A nanobody against a (2Fe-2S) ferredoxin domain

The surface that this nanobody covered centred on a helix near the target's C-terminus and the loop leading into it, with neighbouring loops at the edges. It mixed small polar side chains with hydrophobic and acidic ones. The target was a (2Fe-2S) ferredoxin domain-containing protein from Alphaproteobacteria.

Target sequence: MSEKPIKRVKADWAEVVLVCRKCSKKLKGGFGENGDQKLAKALRRALGAKGAGRKAASGVIEVDCLDVCPKGAVVAVRASAPGDWAVVPRGATISAVIESLGLAER

Starting nanobody: QVQLVESGGGVVQPGRSLRLSCAASGFTDDGIEMGWYRQAPGKQRELVASIFIQGGITYYADSVKGRFTISRDNSKNTMYLQMNSLKPEDTAVYYCAKLFYSKSIGLYSVWGQGTQVTVSS

A model of the two together, with the target as the first chain:
């Protein structure tokens, strides 16, 4: 009897941001310069992660409901501080999101 | 290189107003946002207000909503913070910052030197 090995894939991610999918669907946008982007999309663009996959410096992942369900806002979590959840209101600027999540600027 | 210079700080009594200015010089075409941050003694720097350079959508910290207003004058490359109904808790060094993106660096900010605001009787 043999076990299948656990293989490894290299990724450049130094940070991961988790964004509630259900919150994002409820807002139907609300972020970005024109207020028409989902939070995850706005963050990927700001962090240079759009289209980069595992080669990006940061990953932004939408996740299943985090069971907070805030009105007019989106729950986000910086994975390196998993106990400290941000409730990001509609219309927050990129600077406000970075500040709220404690994301490092380069 | 971009340089930011704050002005308009000072000592005022509670309930009074101040208007801070942030003048930008140098090459400024590629910024995303401008913002005001503050740092009180013994505390971490916090975002007070920010504004997208394109579109002009604003954000305010809860502690200043309804009292502070951020604005920009594109023709002068200047950002303002109108601070009304000042409280002792607003005492801090106020910094302006401009947020940029570049392919080589990623997301980064350029900071001013800061201007002191003191609210005391």
């Amino acid at each position: 009897m043999s076990e299948k090995p656990i293989k490894r894939v290299k990724a450049d991610w130094a940070e991961v941001v988790l964004v509630c999918r259900k919150c994002s669907k409820k807002l139907k946008g609300g972020f970005g310069e024109n207020g028409d982007q989902k939070l995850a999309k706005a963050l990927r663009r700001a962090l240079g992660a759009k289209g980069a996959g595992r080669k990006a410096a940061s990953g932004v992942i939408e996740v299943d409901c985090l069971d907070v369900c805030p009105k007019g806002a989106v729950v986000a979590v910086r994975a390196s501080a998993p106990g400290d959840w941000a409730v990001v209101p509609r219309g927050a600027t990129i600077s406000a999101v970075i500040e709220s999540l404690g994301l490092a600027e380069r | 290189q971009v340089q930011l210079v704050e002005s308009g700080g000072g000592v005022v009594q509670p309930g009074r107003s101040l208007r801070l200015s942030c003048a930008a010089s140098g090459f400024t075409d590629d910024g995303i946002e401008m913002g005001w941050y503050r740092q009180a003694p013994g505390k971490q720097r916090e975002l007070v207000a920010s504004i997208f350079i394109q579109g002009g959508i604003t954000y305010y910290a809860d502690s200043v909503k309804g009292r502070f207003t951020i604005s920009r004058d594109n023709s002068k490359n200047t950002m303002y913070l109108q601070m009304n109904s000042l409280k002792p808790e607003d005492t801090a060094v106020y910094y302006c910052a401009k947020l940029f993106y570049s392919k080589s660096i990623g997301l980064y900010s350029v900071w001013g030197q800061g201007t002191q605001v003191t609210v005391s009787s």

All structures and binding outcomes here were computed predictions, and none was measured in an experiment. Numbering runs sequentially along each chain and follows no antibody scheme.

At the start, the binder's CDR1 hydrogen-bonded to the beginning of that helix, CDR2 lay around target Thr93, and CDR3 reached target Ile94 and Ile98. Framework Leu47 rested against target Ser95, Ala96 and Glu99. Each trial made one or two swaps in the parent sequence, meaning the best binder so far.

Trial 1 combined p.Phe52Leu in CDR2 with p.Leu107Pro in CDR3. Phe52 had lain against target Gly32, Glu33, Thr93 and Ile94, and Leu107 against target Ile98. The modelled interface deteriorated, and the binder could not be placed reliably. Losing the ring or constraining the backbone with proline could each have been responsible.

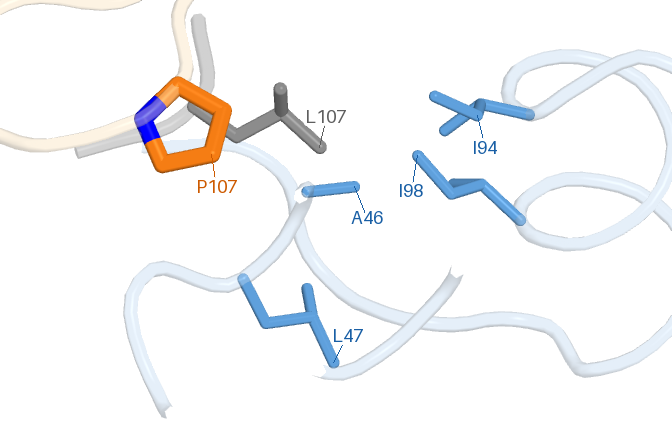
The p.Leu107Pro swap overlaid on the parent pose, with the old side chain gray, the new one orange, and target Ala46, Leu47, Ile94 and Ile98 blue. Only one of the repeated predictions is pictured each time, with dashes for its possible hydrogen bonds; only those that persist from model to model count as bonds in the text.

Trial 2 made p.Glu33Trp in CDR1. The binder's glutamate had contacted target Thr93, Ile94 and Ser95, hydrogen-bonding to the backbone of the latter two and to the serine side chain. The swap caused the modelled interface to deteriorate, leaving no dependable pose. A carboxylate suits the exposed amides at the start of a helix, and tryptophan probably could not replace it.

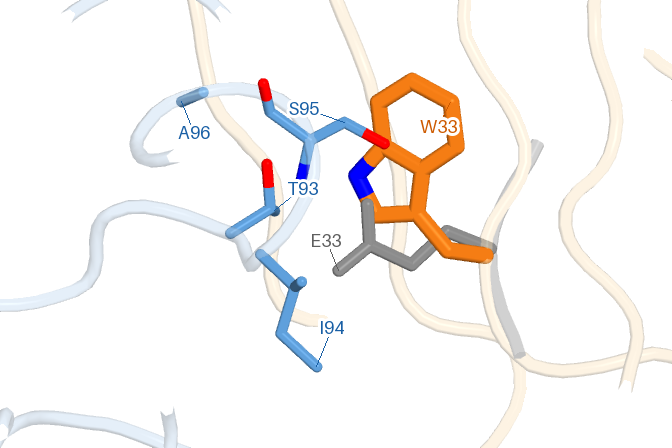
The p.Glu33Trp swap overlaid on the parent pose, beside target Thr93 to Ala96.

Trial 3 paired p.Ser50Gly in CDR2 with p.Tyr108Ala in CDR3. Ser50 had hydrogen-bonded to target Thr93, while Tyr108 only grazed target Arg106. The modelled interface deteriorated. With the pose uncertain, loss of the serine hydroxyl was a plausible but unproven cause.

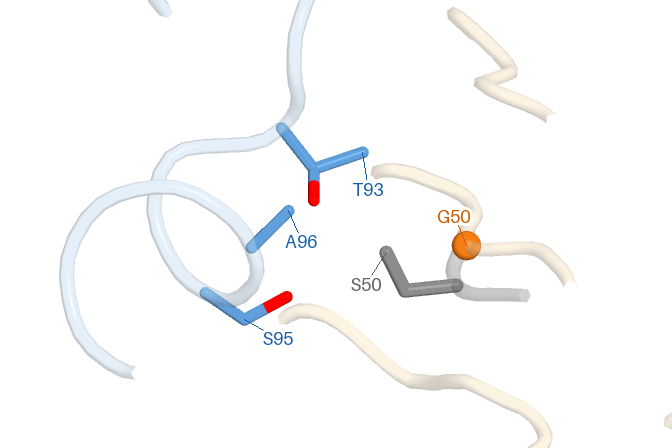
The p.Ser50Gly swap near target Thr93, Ser95 and Ala96.

In trial 4, p.Thr58Asn changed a CDR2 residue that had only brushed target Gly91 and Thr93. Deterioration of the modelled interface followed, with no trustworthy placement. Such faint contacts did not explain the result.

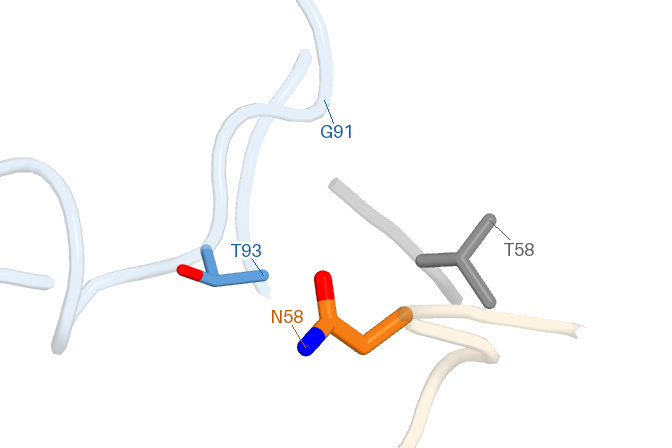
The p.Thr58Asn swap near target Gly91 and Thr93.

Trial 5 introduced p.Gln54Tyr in CDR2 and p.Ile105Thr in CDR3. Gln54 had rested on target Glu33, and Ile105 had skimmed target Arg106. Together they made the modelled interface deteriorate, and the pose became unreliable. A rigid ring may have fitted the acidic loop less well than glutamine, though neither swap was isolated.

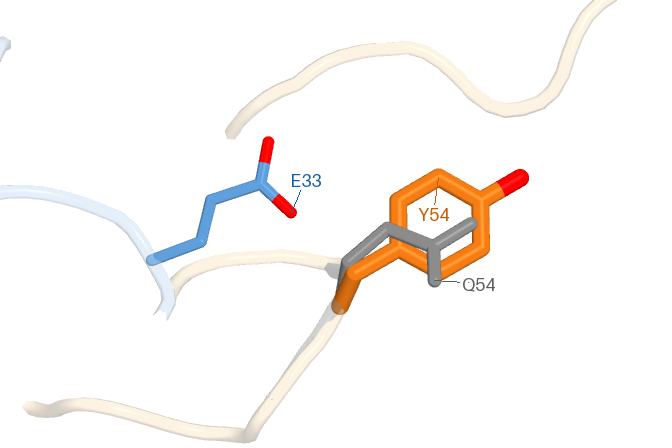
The p.Gln54Tyr swap overlaid on the parent pose, beside target Glu33.

Trial 6 joined p.Phe52His to p.Ser109Lys in CDR3. Phe52 had spanned target Gly32, Glu33, Thr93 and Ile94, whereas Ser109 scarcely reached target Arg106. The modelled interface held about steady, and the parent sequence was retained. His52 kept the ring's contacts except Ile94, and Lys109 formed a salt bridge with target Glu105. Histidine may have been an adequate flat substitute, or the bridge may have offset a loss.

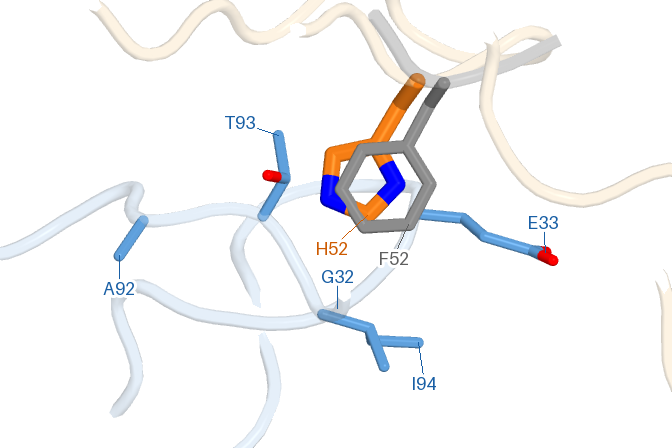
The p.Phe52His swap among target Gly32, Glu33 and Ala92 to Ile94.

Trial 7 altered CDR2 with p.Ser50Leu and p.Tyr59Leu. Both old residues had touched target Thr93, the serine through a hydrogen bond, and the tyrosine also met target Ala96. The modelled interface deteriorated, and no clear pose emerged. Leucine offered neither a hydroxyl nor a flat face, and either loss might have mattered.

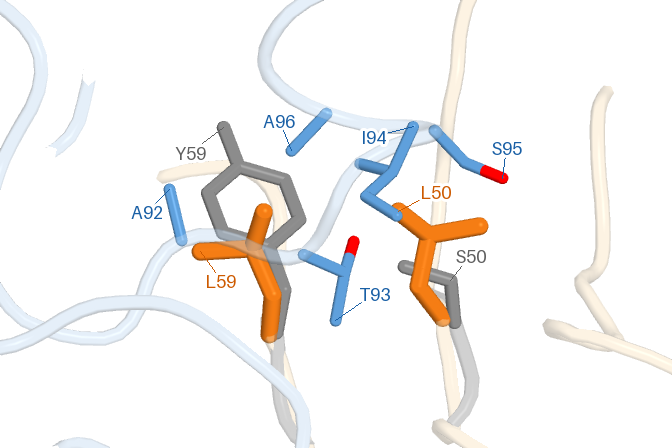
The p.Ser50Leu and p.Tyr59Leu swaps overlaid on the parent pose, along target Ala92 to Ala96.

Trial 8 coupled p.Phe52Leu with p.Ile105Trp, replacing the ring between target Glu33 and Thr93 and a marginal contact with target Arg106. Here the modelled interface deteriorated, with the binder's position unresolved. Sharing Leu52 with trial 1 cast suspicion on that swap without isolating it.

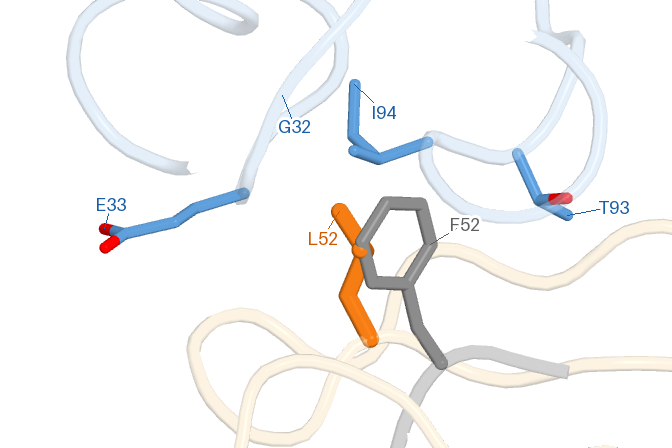
The p.Phe52Leu swap among target Gly32, Glu33, Thr93 and Ile94.

Trial 9 made p.Phe52Met alone, removing the same ring from target Gly32, Glu33, Thr93 and Ile94. The modelled interface deteriorated and lacked a reliable pose. Hydrophobicity alone seemed insufficient, perhaps because a flexible chain covered these loops less well than a flat ring.

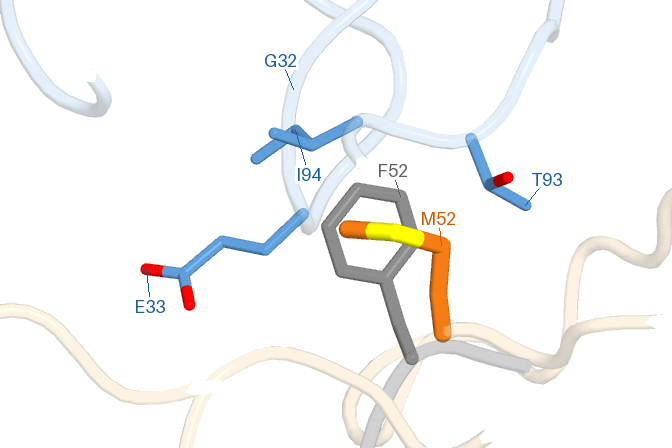
The p.Phe52Met swap among target Gly32, Glu33, Thr93 and Ile94.

In trial 10, p.Leu99Asp replaced a CDR3 side chain that had leaned on target Ile94. The result was a deterioration of the modelled interface, without a credible placement. Burying a charge against isoleucine was probably costly.

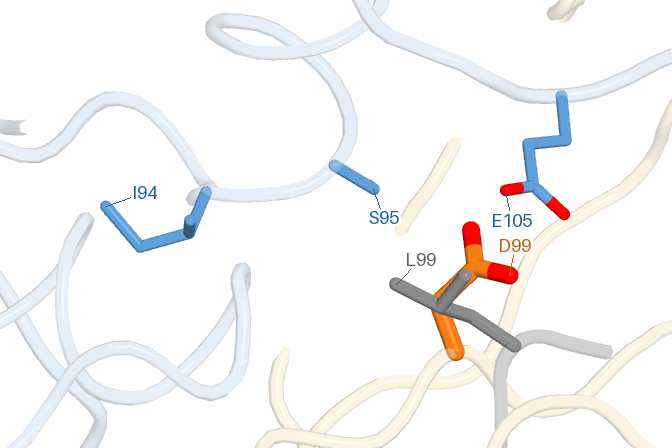
The p.Leu99Asp swap near target Ile94, Ser95 and Glu105.

Trial 11 combined p.Ile32Phe in CDR1 with p.Tyr101Ile in CDR3. Ile32 had grazed target Ile94, and Tyr101 had lain on target Gly48. The modelled interface improved, and this variant became the parent sequence. Phe32 met target Glu33 and Ile94, Ile101 met target Arg45, and binder Leu107 gained a backbone-to-backbone hydrogen bond with target Ala46. Binder Glu33 and Leu99 lost their packing against target Ile94. CDR3 may have settled into a better position, but neither swap could be credited alone.

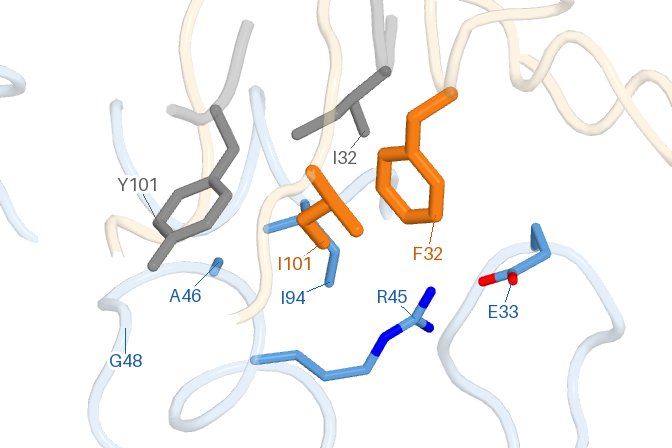
The p.Ile32Phe and p.Tyr101Ile swaps with target Glu33, Arg45, Ala46, Gly48 and Ile94.

Trial 12 applied p.Gly55Glu in CDR2, where glycine had lightly touched target Glu33. The modelled interface deteriorated sharply, and no pose could be trusted. Repulsion between the glutamates, or loss of a turn shape that favors glycine, could have accounted for it.

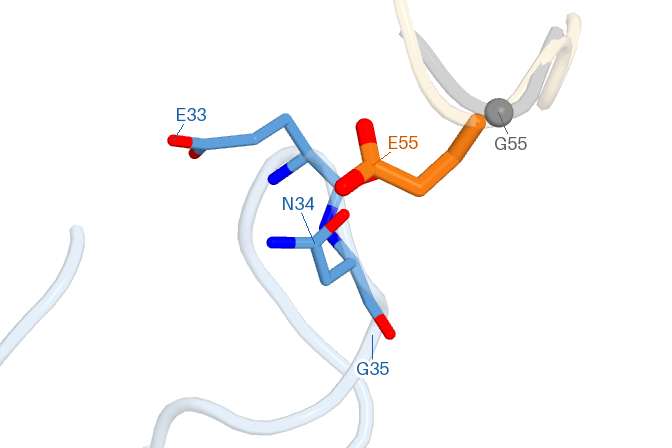
The p.Gly55Glu swap overlaid on the parent pose, beside target Glu33, Asn34 and Gly35.

Trial 13 brought together p.Phe52Trp and p.Tyr108Lys. In this parent sequence, Phe52 had covered target Gly32, Glu33 and Thr93, and Tyr108 had brushed target Glu105. A large deterioration of the modelled interface followed, leaving the placement uncertain. Tryptophan may have been too bulky, although the lysine could also have contributed.

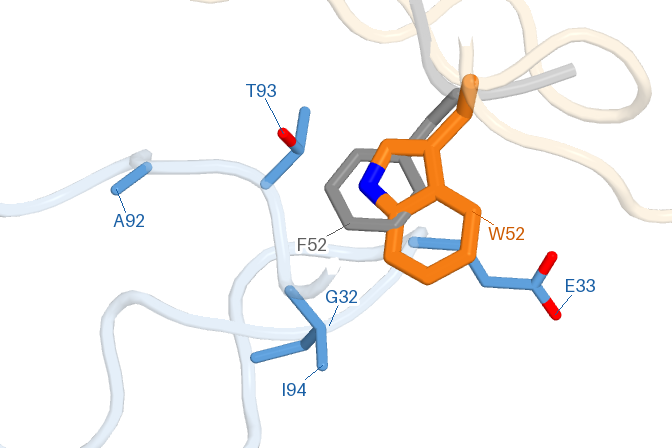
The p.Phe52Trp swap among target Gly32, Glu33 and Ala92 to Ile94.

Trial 14 made p.Phe52Asn at that same ring, along with p.Lys103Gln at a CDR3 residue that had skimmed target Gly48. The modelled interface deteriorated. Asn52 hardly reached target Glu33 and Gln103 made no lasting contact, although binder Glu33 regained packing against target Ile94. The missing ring was the likelier cause.

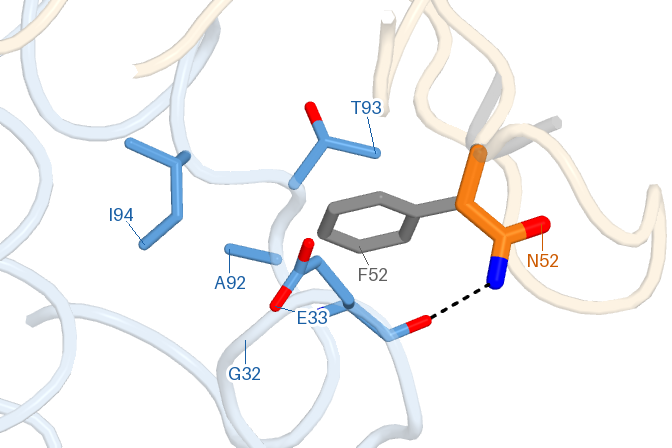
The p.Phe52Asn swap among target Gly32, Glu33 and Ala92 to Ile94.

Trial 15 paired p.Phe32Asn in CDR1 with p.Ile57Gly in CDR2. Phe32 had pressed against target Glu33 and Ile94, and Ile57 against target Gly91. With these swaps the modelled interface improved, and both entered the parent sequence. Asn32 only grazed those same partners, and Gly57 brushed target Thr93. However, binder Glu33, Phe52 and Gln54 gained packing against target Ile94, Ala92 and Glu33, respectively. Less bulk at one or both positions may have let neighbours sit closer.

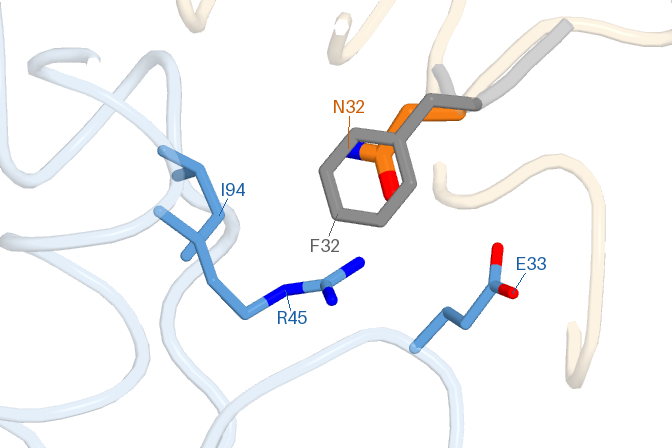
The p.Phe32Asn swap near target Glu33, Arg45 and Ile94.

Trial 16 made p.Leu107Phe in CDR3, where leucine had lain against target Ala46 and shared a backbone hydrogen bond with it. The modelled interface improved, and the swap was kept. Phe107 preserved that bond and contacted target Ala46, Leu47, Ile98, Leu103, Ala104 and Glu105. Binder Tyr59 gained target Ala92, binder Leu99 traded target Ser95 for Ile94 and Ile98, and binder Ser50 lost a hydrogen bond to target Ser95. The larger ring probably filled a mostly hydrophobic hollow that leucine had left partly empty.

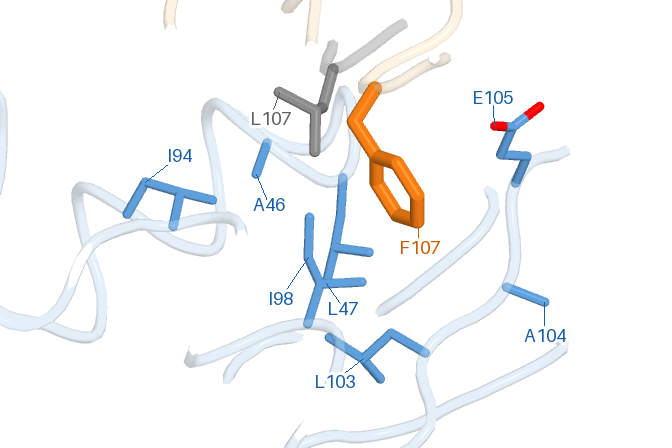
The p.Leu107Phe swap among target Ala46, Leu47, Ile94, Ile98 and Leu103 to Glu105.

This variant was the best overall, carrying p.Ile32Asn, p.Ile57Gly, p.Tyr101Ile and p.Leu107Phe. Its modelled interface had improved greatly over the start and was predicted with confidence.

Final nanobody: QVQLVESGGGVVQPGRSLRLSCAASGFTDDGNEMGWYRQAPGKQRELVASIFIQGGGTYYADSVKGRFTISRDNSKNTMYLQMNSLKPEDTAVYYCAKLFISKSIGFYSVWGQGTQVTVSS

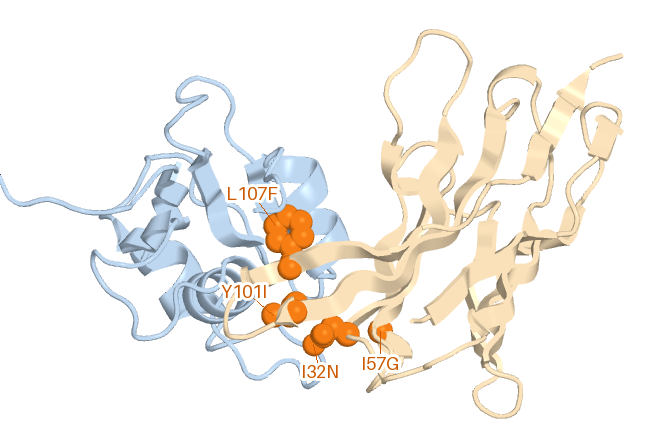
The whole final complex, with the target pale blue, the binder pale orange and side chains that differ from the start as orange spheres.

The predictions favored a binder with a polar centre: Glu33 accepting hydrogen bonds from target Ile94 and Ser95, and a small hydroxyl at Ser50 for target Thr93. Around it they favored a moderately sized flat ring at binder position 52, a hydrophobic residue at 99 against target Ile94 and Ile98, and phenylalanine at 107, with its backbone bonded to target Ala46. Binder Leu47, Gln54, Tyr59 and Ile101 added packing, and the backbone of Ser109 bonded to target Glu105. The smaller residues at binder positions 32 and 57 were favored as a pair.

Single swaps argued against tryptophan at binder position 33, methionine at 52, asparagine at 58, and acidic residues at 55 or 99. Paired swaps suggested, less firmly, avoiding leucine, asparagine or tryptophan at 52 and keeping the hydroxyl at 50.